Mutating a nanobody against a molybdopterin synthase sulfur carrier subunit

The surface this nanobody covers takes in parts of the target's helices, an exposed strand and the neighbouring loops, with a mix of hydrophobic and charged side chains. The target is the molybdopterin synthase sulfur carrier subunit from Planctomycetia. All structures and outcomes here are computed predictions, not measurements.

Target sequence: MATIFIPAQLRTLTAGIEQLEMDVHNVREVIDQLEQRFPGIRDRLCQQDQISPSLQISIDSVITSRGMIAKIQPNSEVHFIPAIAGG

Starting nanobody: QVQLQESGGGLVQAGDSLRLSCTTSGSIFSYDVIGWFRQAPGEEREFGASIRKDGSVYYADSVKGRFTISRDNAKNTVYLQMNSLKAEDTAVYYCAAFSLKPRPGDPADNYWGQGTQVTVSS

Modelled complex:
Amino acid sequence: MATIFIPAQLRTLTAGIEQLEMDVHNVREVIDQLEQRFPGIRDRLCQQDQISPSLQISIDSVITSRGMIAKIQPNSEVHFIPAIAGG
Amino acid sequence: QVQLQESGGGLVQAGDSLRLSCTTSGSIFSYDVIGWFRQAPGEEREFGASIRKDGSVYYADSVKGRFTISRDNAKNTVYLQMNSLKAEDTAVYYCAAFSLKPRPGDPADNYWGQGTQVTVSS
């Protein structure tokens, strides 16, 4: 199970949930499962079926530029991070 | 067939209080997070408040200080106490339960109620 961390600015969409576990293999699956649980969150995570330019994705503490196809391993930690903090 | 049932909605005046109840099955009540969302006509659904099994609470800024969420484990019920109600609080209020991880034997990661109408007149 991968652990998905929700950034503070999106937690009003996830009922205050800071992290949850998912059985996922790539970032697209993370976003699809988040949308199933929290309708409307895809519009905040994506633009035109790509990761929102306001966000970065970290997988196991490594920022990825691979977007939706970025692979996720079992027990990975996935963070959605503001791309320009303090901004 | 209904896994969560909201009750307690109605018509009240601005400044009044109202308490909503969300009664769940025992299996749904064991979910990690139970919360309240609301949807006004023509608007997107908006988060209001949530409570965890350990009693930790989280509030949207629009209701913080006026709404209080609580749980009664003996009755499998979550309450939303709404004080100092405003016309802007008029909406259908939905209760929902969320799992933080997949649950063996449960077919869904979340459940939603059918909603209860709250109308606040000035």

Numbering is sequential along each chain, not by an antibody scheme. Initially, the binder's framework residues Phe37 and Phe47, with Ser50 and Tyr58 of CDR2, meet target Thr12, Ala15 and Gly16. Val33 of CDR1 touches target Ile17, while CDR3 reaches from Ala15 to the Glu21 strand and Arg37. Each candidate is built on the best design so far.

Next to the starting design, the R52D, K101T, N110H candidate is predicted to bind about equally well. Binder residue 52 gives up marginal contacts, and Thr101 touches target Glu21 as lysine did. His110 keeps target Arg37 and adds a hydrogen bond to the Gln36 backbone, but binder Asp109 stops packing against Arg37. Gains and losses may cancel, and nothing is kept.

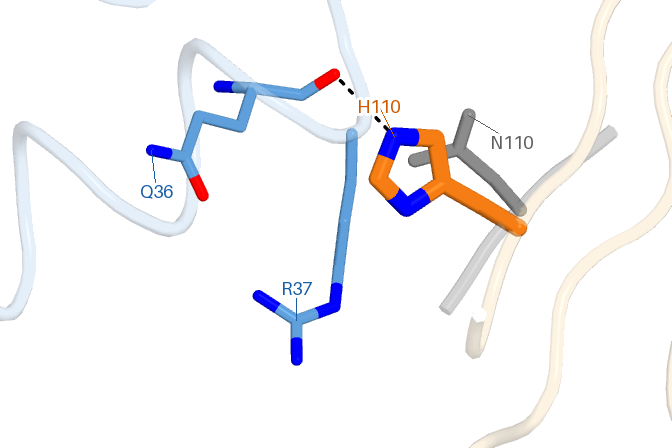
N110H beside target Gln36 and Arg37, with the old side chain gray, the new one orange and target residues blue. Only one of the repeated predictions is pictured each time, with dashes for its possible hydrogen bonds; some don't hold up in repeat predictions, and the text doesn't count them.

With R52K, Y58W and N110S, the binder is expected to hold the target about as strongly. Trp58 lies against target Gly16 as tyrosine did, Ser110 still meets Arg37, and Lys52 has no lasting contact. Binder Trp112 picks up target Pro39. Position 58 apparently has room for a larger ring, but the starting design stays.

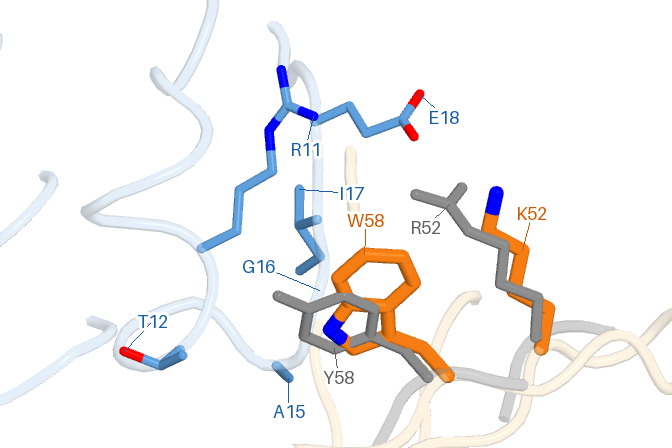
Y58W and R52K near target Arg11, Thr12 and Ala15 through Glu18.

Y58L, F98E and D109A are evaluated together, giving a far looser predicted binder with no reliable placement on the target. The mutations remove a ring from target Gly16, put a charge where CDR3's Phe98 met Ala15, Ile17 and Phe38, and delete the salt bridge to Arg37. Any could be costly, and all are dropped.

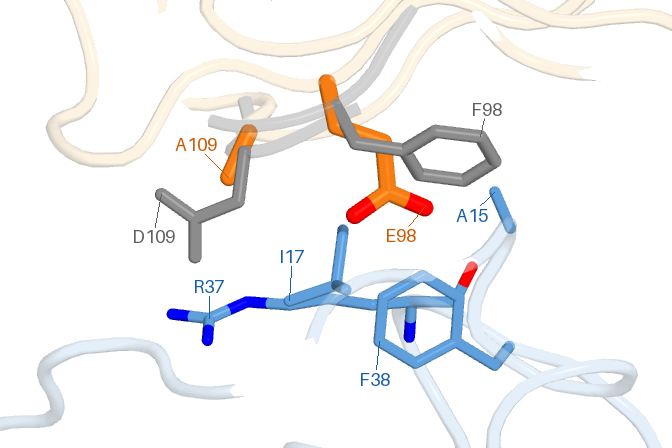
F98E and D109A laid onto the earlier pose, with target Ala15, Ile17, Arg37 and Phe38.

Against the starting design, the Y58F, L100T, K101T candidate is predicted to bind better. Without the hydroxyl, Phe58 contacts target Arg11 and Thr12 as well as Gly16. Thr100 preserves leucine's packing on target Ile17 and Leu20 and its backbone bond to Glu21, which Thr101 only grazes. New hydrogen bonds join binder Arg52 to target Gly16, and binder Asp109 and Asn110 to Arg37. The ring's broader contact may help, though no mutation is isolated. This becomes the best design so far.

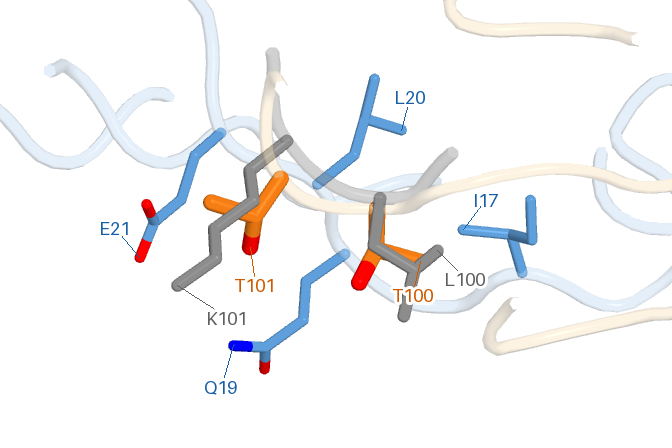
L100T and K101T beside target Ile17, Gln19, Leu20 and Glu21.

If this binder takes R52L and F98Y, it is expected to bind far less strongly, and no dependable complex emerges. Leu52 cannot make arginine's side-chain hydrogen bond to the target Gly16 backbone, and Tyr98 brings a hydroxyl to a largely nonpolar patch. Either may contribute, and neither is kept.

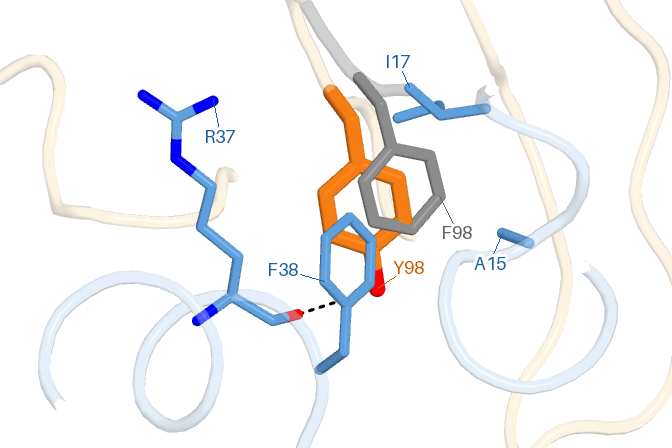
F98Y with target Ala15, Ile17, Arg37 and Phe38.

The next candidate carries V33Y, S50A and D109R, and is a far looser predicted binder whose position is uncertain. Tyrosine adds bulk where binder Val33 touched target Ile17, and alanine removes Ser50's hydrogen bond to the Ala15 backbone. Arg109 would face target Arg37 with a like charge. The set is discarded.

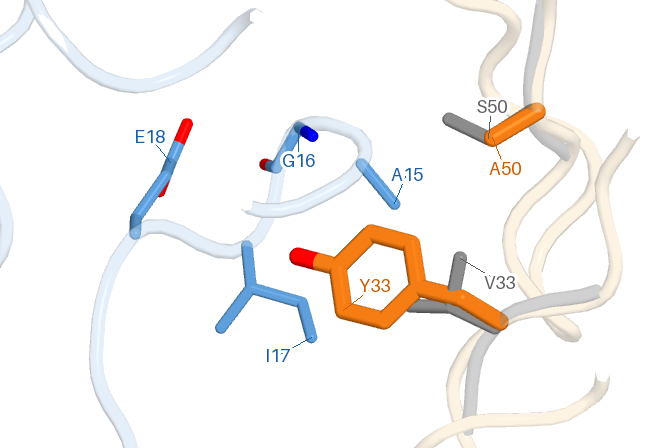
V33Y and S50A laid onto the earlier pose, with target Ala15 through Glu18.

Next to the best design so far, the S50W, P102Y candidate is predicted to bind far worse, without a credible pose. Binder Ser50 sat directly against target Ala15, where tryptophan probably cannot fit. Replacing Pro102, which touched target Met1 and Glu21, may also disturb CDR3. Both are set aside.

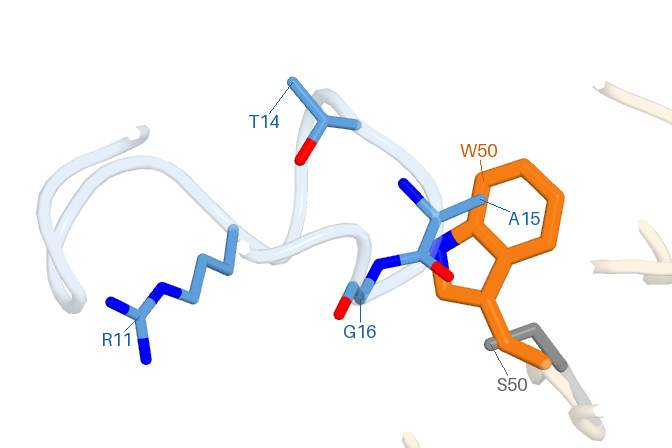
S50W laid onto the earlier pose, with target Arg11, Thr14, Ala15 and Gly16.

Given F58D and D109N, the binder is expected to bind far less strongly, and the model cannot place it confidently. Aspartate lacks the flat face that Phe58 laid across target Arg11, Thr12 and Gly16. Asn109 keeps aspartate's shape but loses its charge beside target Arg37. Both losses are plausible causes, and neither mutation stays.

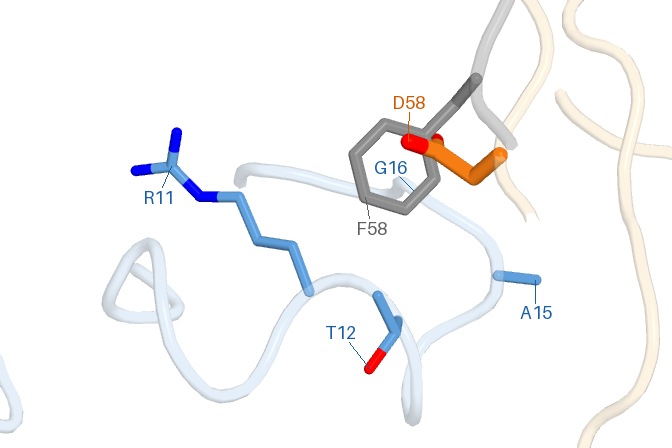
F58D with target Arg11, Thr12, Ala15 and Gly16.

With F98N and T100S under evaluation, the result is a far looser predicted binder with no trustworthy pose. Asparagine replaces the ring against target Ala15, Ile17 and Phe38, while serine removes a methyl group beside Ile17 and Leu20. Together they likely leave too little nonpolar surface, and both are dropped.

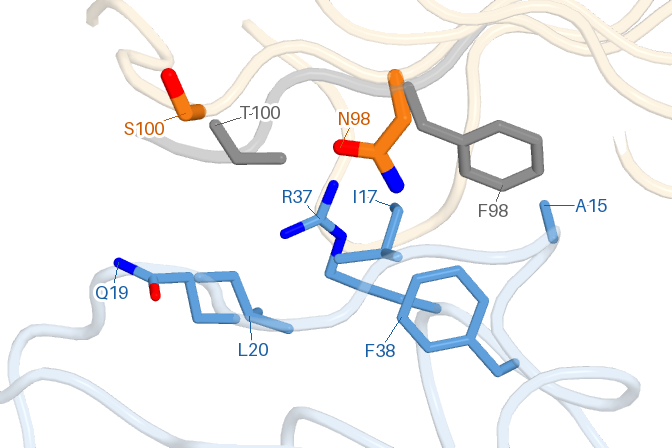
F98N and T100S laid onto the earlier pose, with target Ala15, Ile17, Leu20 and Phe38.

Compared with the best design so far, the S56G, P102V, P104R candidate is predicted to bind better. Val102 forms backbone hydrogen bonds with target Glu21 and Asp23 and packs against Met22, Gln33 and Arg37. Unlike proline, valine has a backbone NH, which may let CDR3 pair further along the strand. Arg104 adds a salt bridge to target Asp23 and a hydrogen bond to His25, where proline had no steady contact. Gly56, like serine before it, stays clear. Some contacts go, including binder Arg52's bond to target Gly16, but all three mutations carry forward.

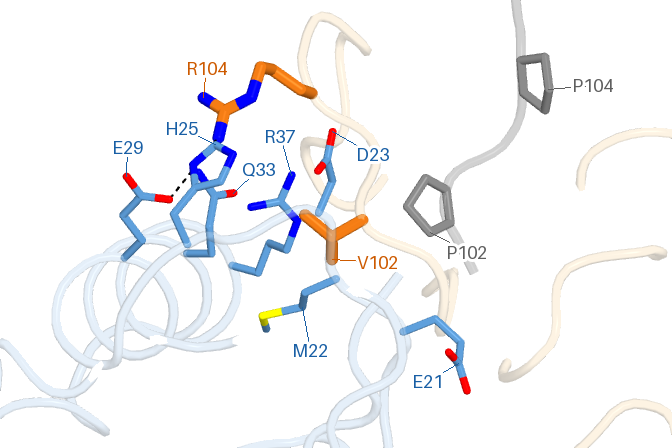
P102V and P104R with target Glu21, Met22, Asp23, His25, Gln33 and Arg37.

If the new best design takes F98Y and T100L, it is expected to bind less strongly. Tyr98 keeps target Ala15 and Phe38 and adds Ile17, while Leu100 regains Leu20 and retains the Glu21 backbone bond. These contacts do not explain the decline, though burying the hydroxyl could carry a cost. Phe98 and Thr100 stay.

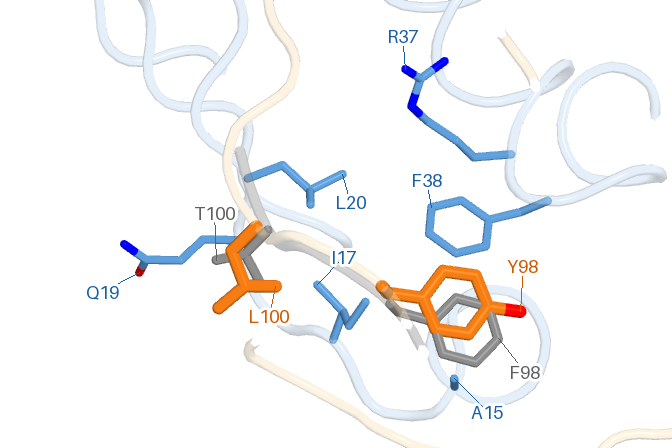
F98Y and T100L with target Ala15, Ile17, Leu20 and Phe38.

V33M, A108D and N110W come next, and make a looser predicted binder. Met33 still touches target Ile17, Asp108 finds no partner, and Trp110 keeps the Arg37 backbone bond while adding Phe38. Binder Arg52 gains a salt bridge to target Glu18, but binder Phe37 and Phe98 lose Ala15, and Phe47 loses Thr12. The added bulk may shift the nanobody off that patch. The mutations are not kept.

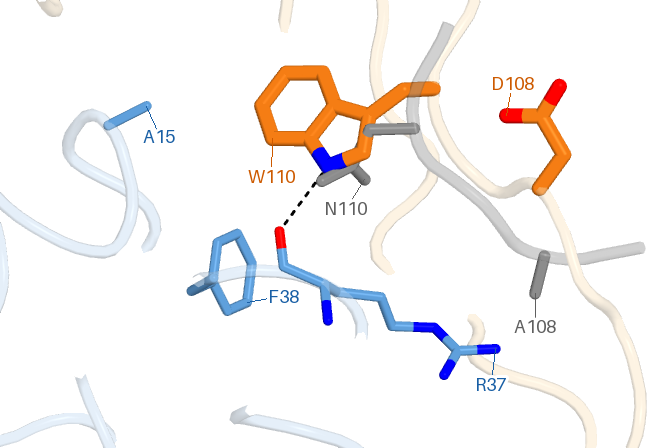
N110W and A108D with target Ala15, Arg37 and Phe38.

Beside the best design so far, the S50L, F58L candidate is predicted to bind far worse, with no settled placement. Leu50 cannot supply serine's bond to the target Ala15 backbone, and Leu58 lacks the ring that covered Arg11, Thr12 and Gly16. Hydrophobicity alone seems insufficient for this CDR2 pair, and both are dropped.

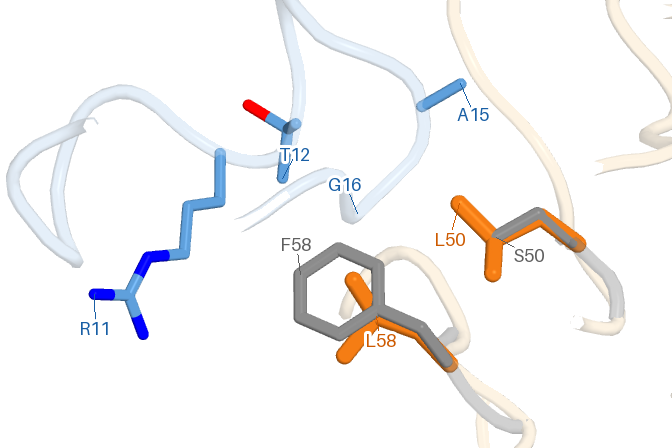
F58L and S50L laid onto the earlier pose, with target Arg11, Thr12, Ala15 and Gly16.

With S30N and N110Y, the binder is expected to bind more strongly. Position 30 in CDR1 remains off the interface. Tyr110 trades asparagine's hydrogen bond to the target Arg37 backbone for packing against Gln36 and Arg37, and binder Trp112 now bonds to that backbone. Binder Ser50 regains packing on target Ala15, while Arg104 loses its His25 bond. The rearrangement near Arg37 may account for the gain, and both mutations carry forward.

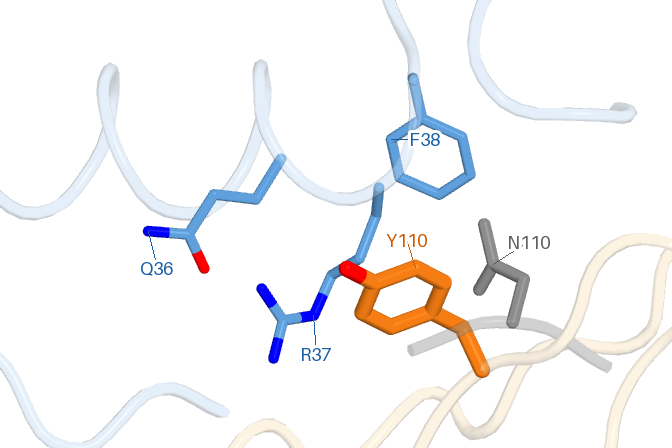
N110Y with target Gln36, Arg37 and Phe38.

The candidate with F98E and Y110F is a far looser predicted binder, lacking a reliable pose. Glutamate replaces a ring surrounded by target Ala15, Ile17, Arg37 and Phe38, whereas position 110 loses only a hydroxyl. A partly buried charge seems the likelier problem, though it is not tested alone. Neither mutation is kept.

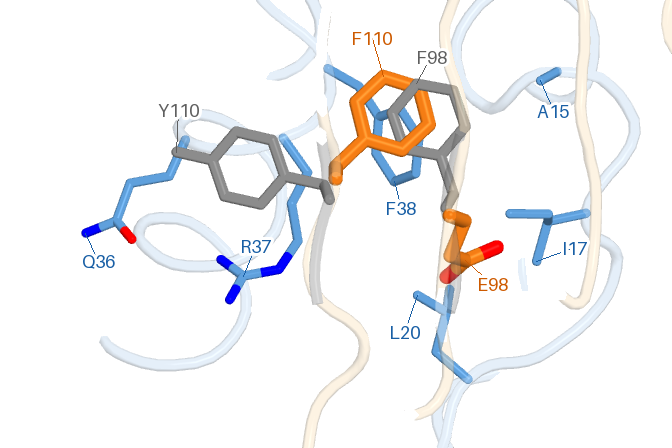
F98E and Y110F laid onto the earlier pose, with target Ala15, Ile17, Gln36, Arg37 and Phe38.

Next to the best design so far, the A108S, Y110Q candidate is predicted to bind better. Ser108, like alanine, has no lasting contact. Gln110 exchanges tyrosine's packing for a hydrogen bond to the target Arg37 backbone. Binder Thr100, Arg103 and Arg104 gain contacts with target Leu20, Arg37 and Asp23 respectively, while binder Val33, Ser50 and Val102 lose some packing. CDR3 may be settling more favorably, and both mutations are kept.

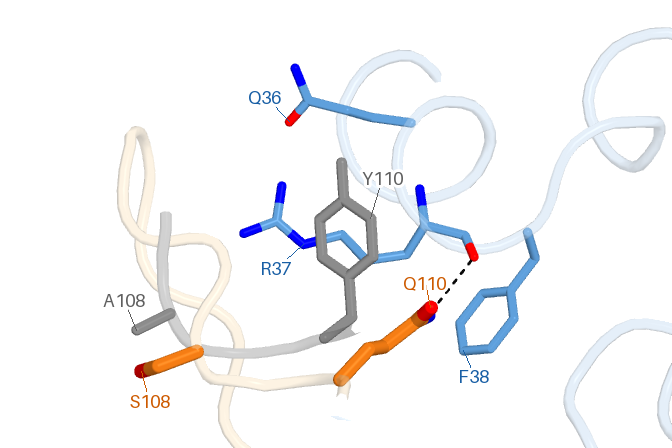
Y110Q and A108S with target Gln36, Arg37 and Phe38.

That candidate is the best overall, predicted to bind far better than the start, with a confidently modelled interface. It carries S30N, S56G, Y58F, L100T, K101T, P102V, P104R, A108S and N110Q.

Final nanobody: QVQLQESGGGLVQAGDSLRLSCTTSGSIFNYDVIGWFRQAPGEEREFGASIRKDGGVFYADSVKGRFTISRDNAKNTVYLQMNSLKAEDTAVYYCAAFSTTVRRGDPSDQYWGQGTQVTVSS

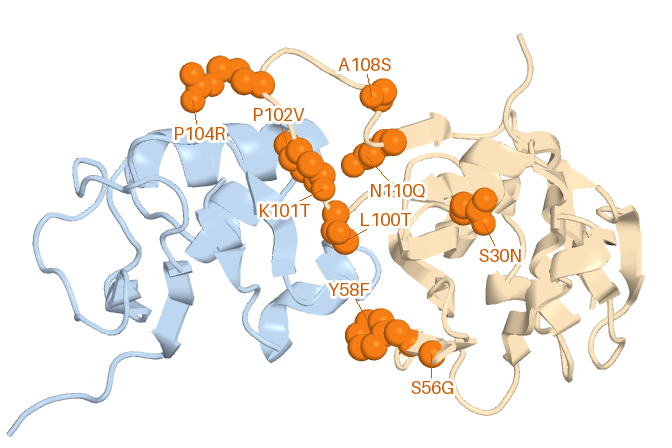
The whole final complex, with the target pale blue, the binder pale orange and side chains that differ from the start as orange spheres.

Since mutations came in groups, preferences at single positions are inferences. Around target Thr12, Ala15, Gly16, Ile17 and Phe38, the predictions favor phenylalanines at binder positions 37, 47, 58 and 98, with a small Ser50 bonding to the Ala15 backbone. Along the target strand, they favor backbone pairing with Glu21 through Thr100 and Val102, followed by a positive Arg104, which in the final model bonds to Asp23 and forms a salt bridge with Glu29. Facing target Arg37, they favor a negative Asp109. Position 110 accepts varied side chains, with glutamine in the best design.

The predictions argue against polar or charged replacements for binder Phe98, nonaromatic residues at 58, replacing Ser50, and removing or reversing the charge at 109. Every candidate with one of those changes has worse predicted binding.